The target was a thioredoxin family protein from Cellulomonas, with the sequence: MLEIPGATTGAPIPRVTVVRSPACHLCDSALQTLGRLREVVALDVEVLEIGSEQGARLVAEHRPPMSPLVLLDDAFVSSGKLRVGHLIDLLRERGSDVHLAAVR

The starting design was a 92-residue helical minibinder: SSNIKKLAEEVIDIVKANEFDDAVKFMAGMSLRTLKKLAKELKKEIKKQPKKKQKIIQKIINFLNAYDDKGREKSFKKLKKIMEEEYKKQNQ

Predicted complex (target, then binder):
Amino acid sequence: MLEIPGATTGAPIPRVTVVRSPACHLCDSALQTLGRLREVVALDVEVLEIGSEQGARLVAEHRPPMSPLVLLDDAFVSSGKLRVGHLIDLLRERGSDVHLAAVR
Amino acid sequence: SSNIKKLAEEVIDIVKANEFDDAVKFMAGMSLRTLKKLAKELKKEIKKQPKKKQKIIQKIINFLNAYDDKGREKSFKKLKKIMEEEYKKQNQ
């Protein structure tokens, strides 16, 4: 069984922040992808509404052209369609020895 | 649902979106044991998929069944090309 990313000694769990809009198909898709990815990668997923105080501040800061806005540890990942391969590349760059865990 | 079922669902959804690079990156991160379980799970789900996607998913199943973890990067690059070629064939 492969070690889960962020489960290595001393490494913090990566945080993914999603700022979503109401009635947003791409937001639903991103959250579904993240939920599936969490089965094999230790991720802390934070979901914010675009109308919330924190969500609005992040949108003002990053000025995404589309929803959802996705961040990894406060760094911009995407706006609109979330590509799982791109996120995996960034997770590997963030943490040494990032591996998708084997299912039991 | 089980972890392997969710992984198979993601692979199928990525294939249905024609995102073959993403599909191989997702699968290449799995252990050999998980890849073999994935092949079995994909086999259960393949007939539920559109016929054109069944052809691509069957190529994934065949690859995973034969895969022995010798040259992981090279092997998954070949899988990506196999899926891309099937997709191009379907769209001629």
């Amino acid at each position: 069984m492969l070690e889960i990313p962020g489960a290595t000694t001393g490494a913090p769990i990566p945080r993914v922040t999603v700022v979503r809009s109401p009635a947003c198909h791409l937001c639903d898709s991103a959250l579904q992808t993240l939920g599936r990815l969490r089965e094999v990668v230790a991720l802390d997923v934070e979901v914010l509404e675009i109308g919330s105080e924190q969500g609005a501040r992040l949108v003002a800061e990053h000025r995404p052209p589309m929803s959802p806005l996705v961040l990894l540890d406060d760094a911009f990942v995407s706006s609109g369609k979330l590509r799982v391969g791109h996120l995996i590349d960034l997770l590997r760059e963030r943490g040494s020895d990032v591996h998708l865990a084997a299912v039991r | 649902s089980s972890n392997i079922k969710k992984l198979a669902e993601e692979v199928i959804d990525i294939v249905k979106a024609n995102e073959f690079d993403d599909a191989v990156k997702f699968m290449a991160g799995m252990s050999l044991r998980t890849l073999k379980k994935l092949a079995k799970e994909l086999k259960k789900e393949i007939k539920k998929q559109p016929k054109k996607k069944q052809k691509i998913i069957q190529k994934i199943i065949n690859f995973l069944n034969a895969y022995d973890d010798k040259g992981r990067e090279k092997s998954f690059k070949k899988l990506k090309k196999i899926m891309e070629e099937e997709y191009k064939k379907q769209n001629q």

The site lay mainly on two helical stretches of the target, Q32 to V40 and V84 to R92, and the adjoining loop residues K81 and R83. It combined a hydrophobic patch (L37, V40, V84, I88) with basic (R36, K81, R83) and acidic (E39, D89) side chains. The binder met it with helix 1, helix 2 and the loop between them, and also reached the target's C-terminal tail. All structures and outcomes described here came from computation, and none was measured experimentally. Each mutant was built on and compared with the working design, the highest-ranked sequence up to that point.

K6L, in binder helix 1, ranked higher than the starting design. The lysine had lain against target E39 and formed a salt bridge with it. Leucine kept the packing without the charge, while binder I14 eased away from target V84. A helix-favoring nonpolar side chain may have served better here than a flexible ion pair. K6L entered the working design.

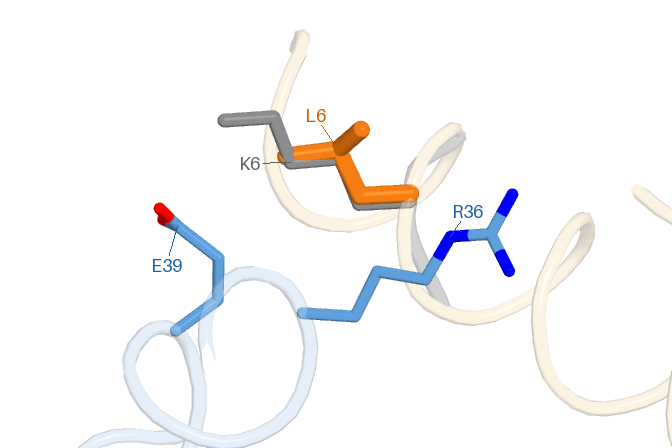
K6L beside target R36 and E39, with the old side chain in gray, the new one in orange and target residues in blue. Dashes in these pictures mark polar contacts in a single prediction; the text goes by what most predictions agree on, which may be fewer bonds.

With K25E, in helix 2, predicted affinity decreased sharply. K25 had rested on target G85 and paired with D89, whereas the mutant could not be placed reliably on the target. The reversal would remove that salt bridge and probably set two carboxylates against each other.

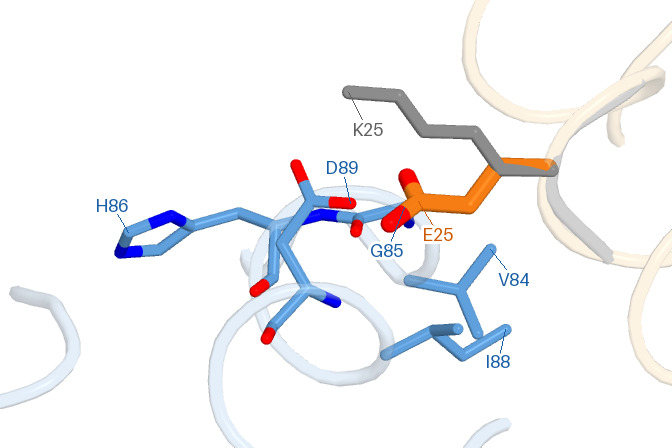
K25E overlaid on the earlier pose, near target G85, I88 and D89.

The combination of N18D, in the loop after helix 1, and T34I, in helix 3, left the ranking essentially unchanged. Neither residue at position 18 made a lasting target contact, and isoleucine lay against target A102 as threonine had. Binder L6 gained contact with target R36 and binder M30 with target L100, while binder D22 lost its packing against target V84. Neither substitution was kept.

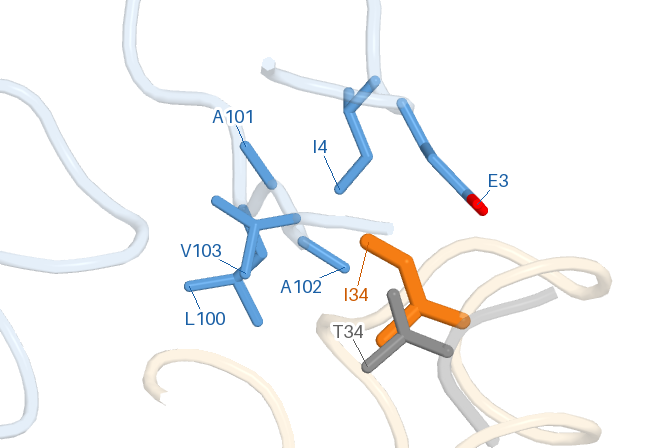
T34I with target E3, I4 and L100 to V103.

D13Q, in helix 1, gave a predicted loss. The aspartate's salt bridge with target R36 became a hydrogen bond from glutamine. Since the neutral amide still reached the arginine, the negative charge itself appeared to matter.

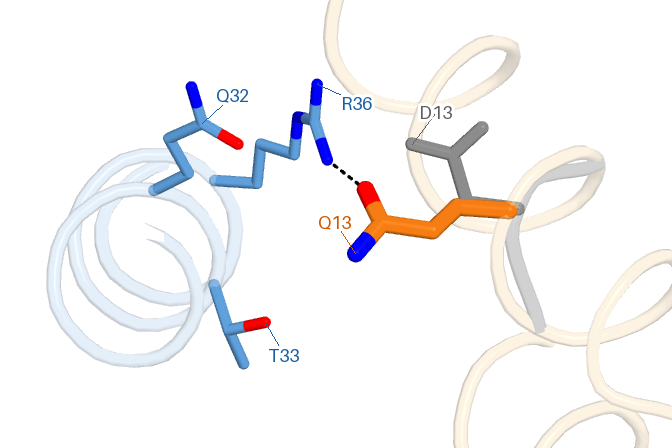
D13Q with target Q32, T33 and R36.

Predicted binding was much weaker with T34Y. Threonine had sat against target A102, and no dependable binding mode emerged for the tyrosine mutant. Given that isoleucine had been tolerated alongside N18D, this spot by the target's tail may have had room for a compact, branched side chain but not an aromatic ring.

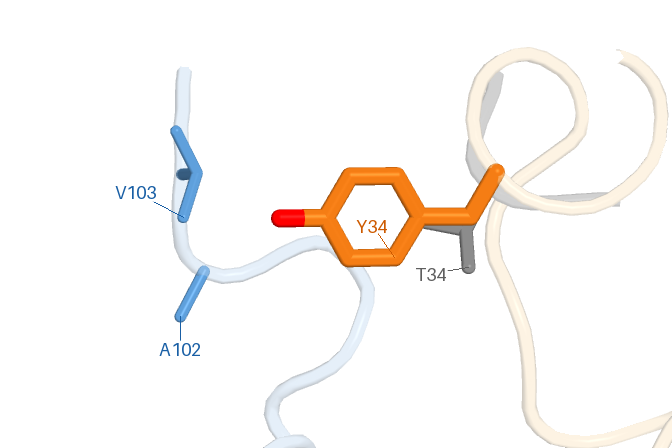
T34Y beside target A102 and V103.

S31Q, in the loop between helices 2 and 3, ranked lower. Serine had only grazed target A102, and glutamine made a similarly faint contact with target H99. These marginal contacts did not explain the loss.

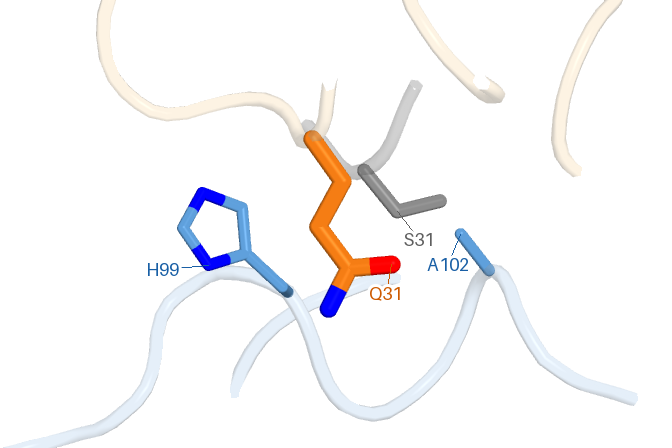
S31Q with target H99 and A102.

K25Y was predicted to destabilize the complex severely. The lysine's contacts with target G85 and D89 gave way to an uncertain placement of the whole binder. Tyrosine carries no negative charge, so repulsion could not account for both this result and that of K25E. Loss of the pairing with D89 was a plausible common cause.

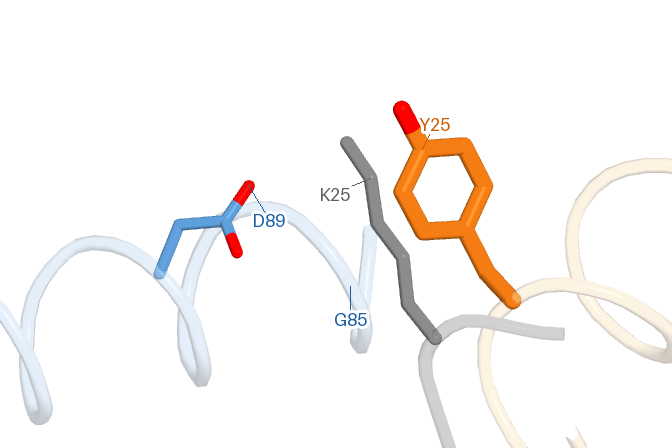
K25Y beside target G85 and D89.

Together, E10S in helix 1 and K25R in helix 2 produced a large predicted loss. E10 had packed against target T33 and R36, hydrogen bonding to the former and forming a salt bridge with the latter. The mutant had no well-defined pose. Serine lacks glutamate's reach and charge, while arginine keeps the charge that faced target D89 but in a bulkier group. Either change could have been responsible.

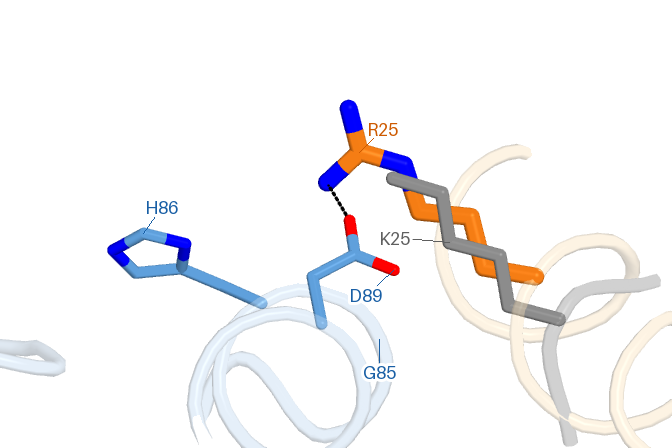
K25R with target G85, H86 and D89.

Predicted affinity decreased with E19N, in the loop joining helices 1 and 2. Glutamate had formed salt bridges with target K81 and R83 and lain along the arginine, but asparagine only brushed them. This basic loop seemed to call for a longer, negatively charged partner.

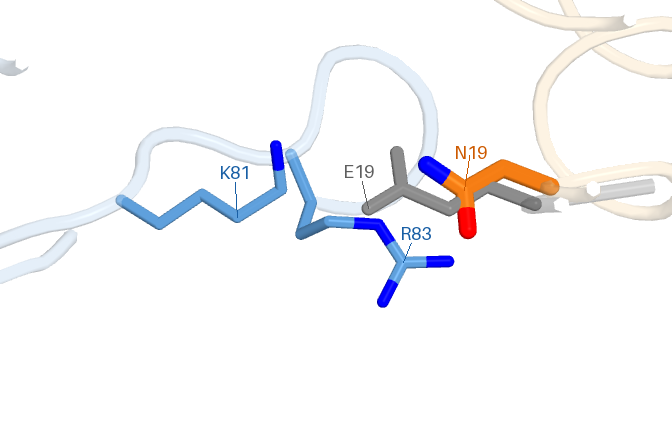
E19N beside target K81 and R83.

F26M, in helix 2, ranked far lower. The phenyl ring had nestled against target L37 and I88, and with methionine the complex was no longer modelled with confidence. Hydrophobicity alone was apparently insufficient, perhaps because a slender, flexible chain could not cover the patch as a rigid ring did.

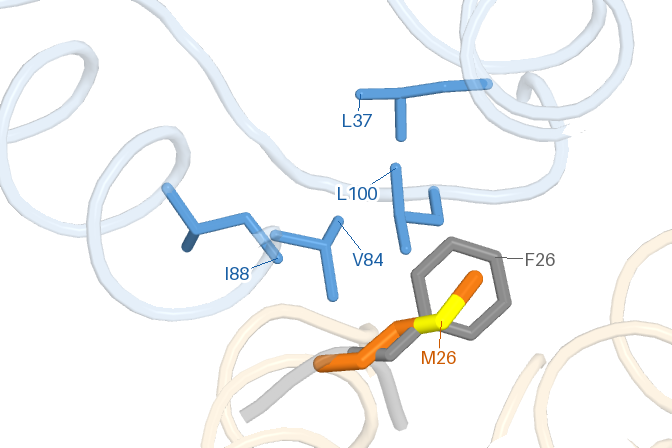
F26M among target L37, V84, I88 and L100.

The helix 1 pair E9N and I14K made predicted binding much weaker. E9 had formed a salt bridge with target R36, and I14 had lightly touched target V84. No reliable arrangement was found for the mutant. Removing an acid and adding a lysine made this helix more positive opposite a basic region and may also have put a charge near the hydrophobic patch, but the two effects were not separated.

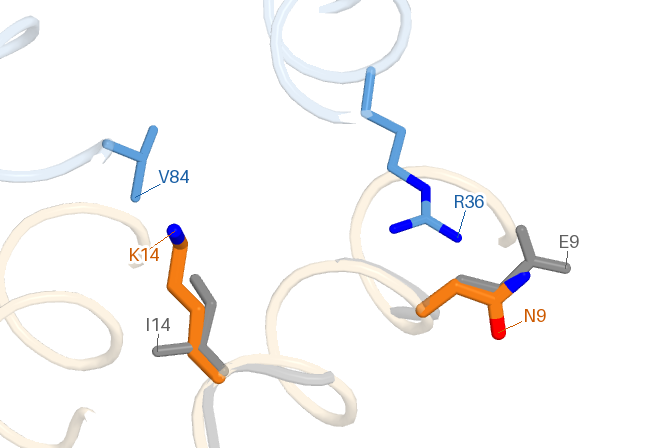
E9N and I14K overlaid on the earlier pose, with target R36 and V84.

E10D caused a steep decrease in predicted affinity. Glutamate had engaged both T33 and R36 of the target, whereas the aspartate mutant lacked a trustworthy pose. Because the charge was retained and only a methylene group removed, position 10 probably depended on side-chain reach.

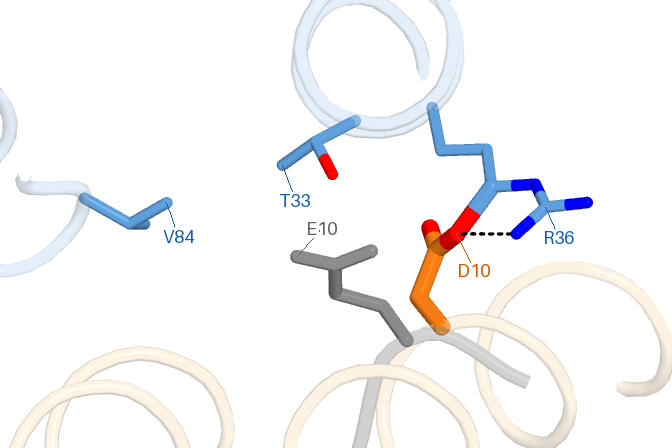
E10D with target T33, R36 and V84.

A large predicted loss followed S31M. Serine's slight contact with target A102 offered little explanation, and the mutant's position on the target was unresolved. Both glutamine and methionine had now fared poorly, suggesting that this binder loop preferred a small residue, possibly for the sake of its own shape.

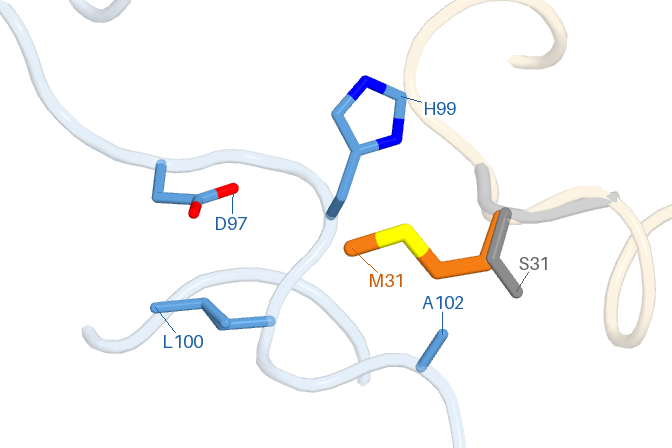
S31M overlaid on the earlier pose, near target D97, H99, L100 and A102.

F26H was predicted to destabilize the complex greatly. Phenylalanine had covered target L37 and I88, but histidine yielded no convincing model of the complex. Histidine offers a ring but is smaller and polar, and methionine had offered hydrophobicity without a ring. The patch seemed to need both properties.

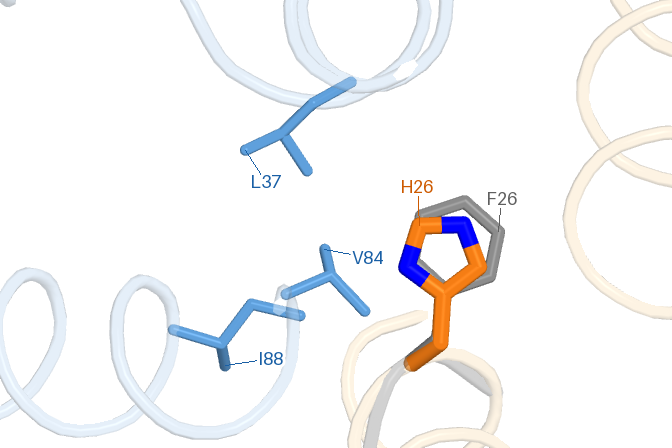
F26H overlaid on the earlier pose, with target L37, V84 and I88.

L6Q ranked lower than the working design. Leucine had packed against target E39, while glutamine merely skimmed E39 and R36. Leucine had thus outranked both a charged and a neutral polar residue, consistent with a preference for nonpolar contact along the carbon portion of E39.

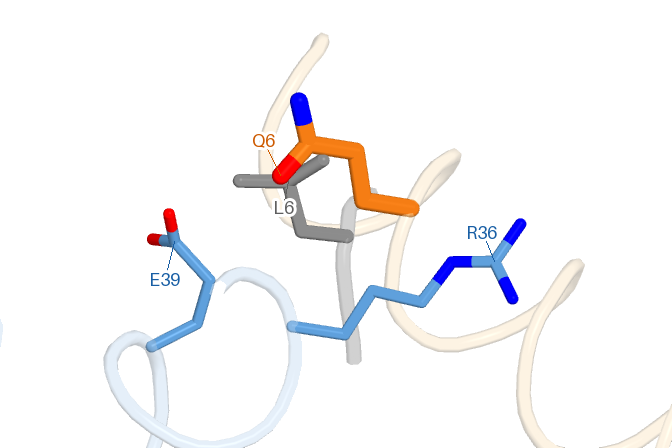
L6Q beside target R36 and E39.

S2P, near the binder's N terminus, combined with R72V, in helix 5, gave a large predicted gain. Serine had made no persistent target contact, but proline settled against target E39. The pose shifted, and binder N3 gained a backbone hydrogen bond to E39. R72 had been in faint contact with target H99, whereas valine had no regular partner on the target. The new contacts pointed toward the proline, which may have stiffened the start of helix 1, although neither substitution was tested alone. Both joined the working design.

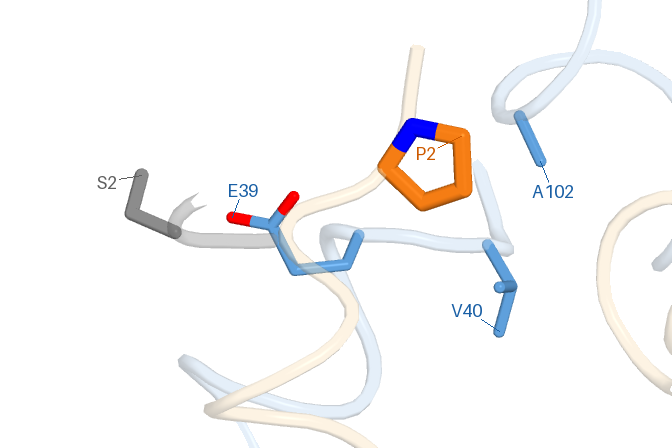
S2P with the earlier binder overlaid on the new pose, near target E39, V40 and A102.

Predicted binding became far weaker with N3M, in the N-terminal loop, and E9P, in helix 1. N3 had packed against and hydrogen bonded to target E39, and E9 had paired with target R36. The mutant could not be positioned with any certainty. Proline lacks a backbone NH and may have broken the helix, though a contribution from N3M could not be excluded.

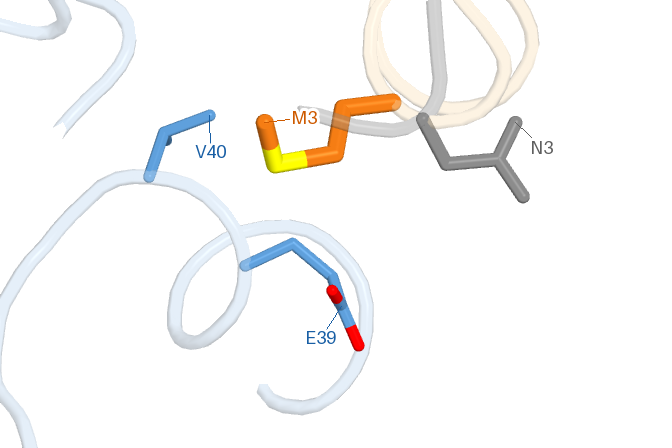
N3M beside target E39 and V40.

E9D had no appreciable effect on predicted affinity and was not retained. The salt bridge with target R36 dwindled to a glancing contact. That bridge therefore seemed dispensable, perhaps because binder E10 and D13 also engaged R36. The same shortening had been very costly at neighboring position 10.

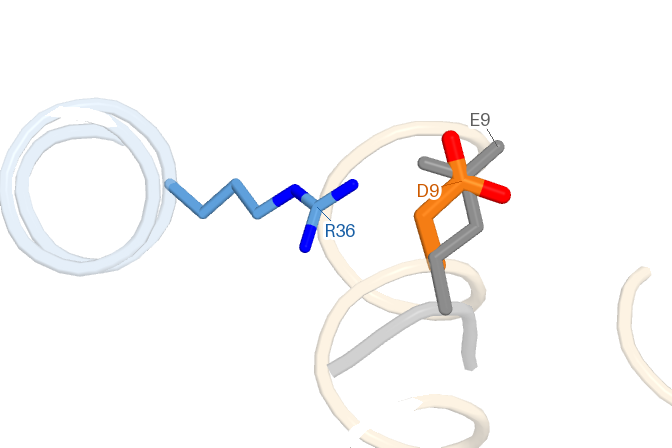
E9D with target R36.

The mutant carrying D22I and G29T, both in helix 2, ranked far lower. D22 had lain against target R83, V84 and G85 and formed a salt bridge with R83, while G29 had just reached target R92. The binder adopted a different pose, with I22 only loosely touching target L37, V40 and V41, and T29 grazing target E39. Loss of the aspartate's anchorage, added bulk at position 29, or both may have displaced the helix.

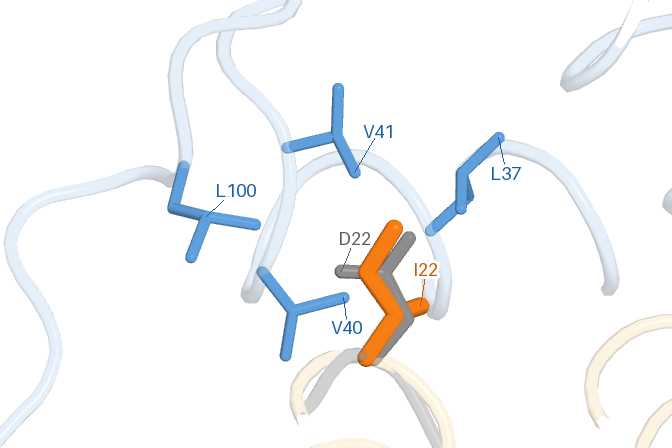
D22I with the earlier binder overlaid on the new pose, near target L37, V40, V41 and L100.

The best design overall carried S2P, K6L and R72V. It ranked far higher than the starting design, had a confidently predicted interface and had the sequence: SPNIKLLAEEVIDIVKANEFDDAVKFMAGMSLRTLKKLAKELKKEIKKQPKKKQKIIQKIINFLNAYDDKGVEKSFKKLKKIMEEEYKKQNQ

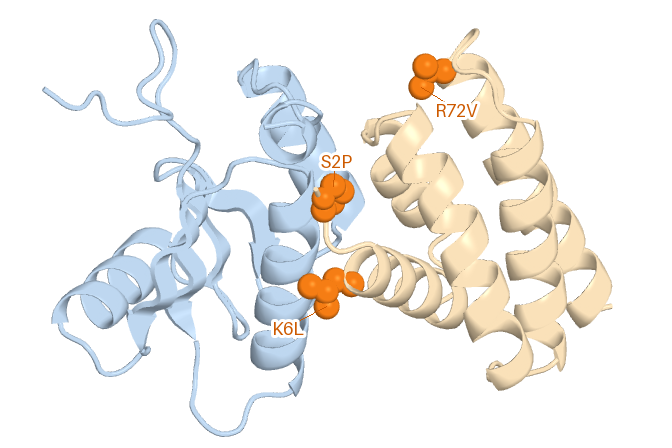
The whole final complex, with the target in pale blue, the binder in pale orange and the side chains that differ from the start as orange spheres.

Overall, the predictions favored a binder that placed a large nonpolar ring, F26, on target L37, V84 and I88 and surrounded it with complementary charges. These were a full-length glutamate at binder position 10 for target T33 and R36, an acid at 13 for R36, a glutamate at 19 for K81 and R83, and a lysine at 25 for D89. Binder D22, facing target R83, probably belonged with them, although it was never changed alone. Near target E39, the predictions preferred leucine at binder position 6 and proline at 2, the latter assessed only together with R72V. Binder position 9 tolerated a shorter acid, and positions 18 and 34 tolerated modest changes made together. The predictions argued against neutralizing or reversing the key charges, shortening E10, giving position 26 a flexible or polar side chain, and introducing long residues at 31 or a bulky ring at 34. On the weaker evidence of paired substitutions, they also disfavored a proline within helix 1 and a lysine at position 14.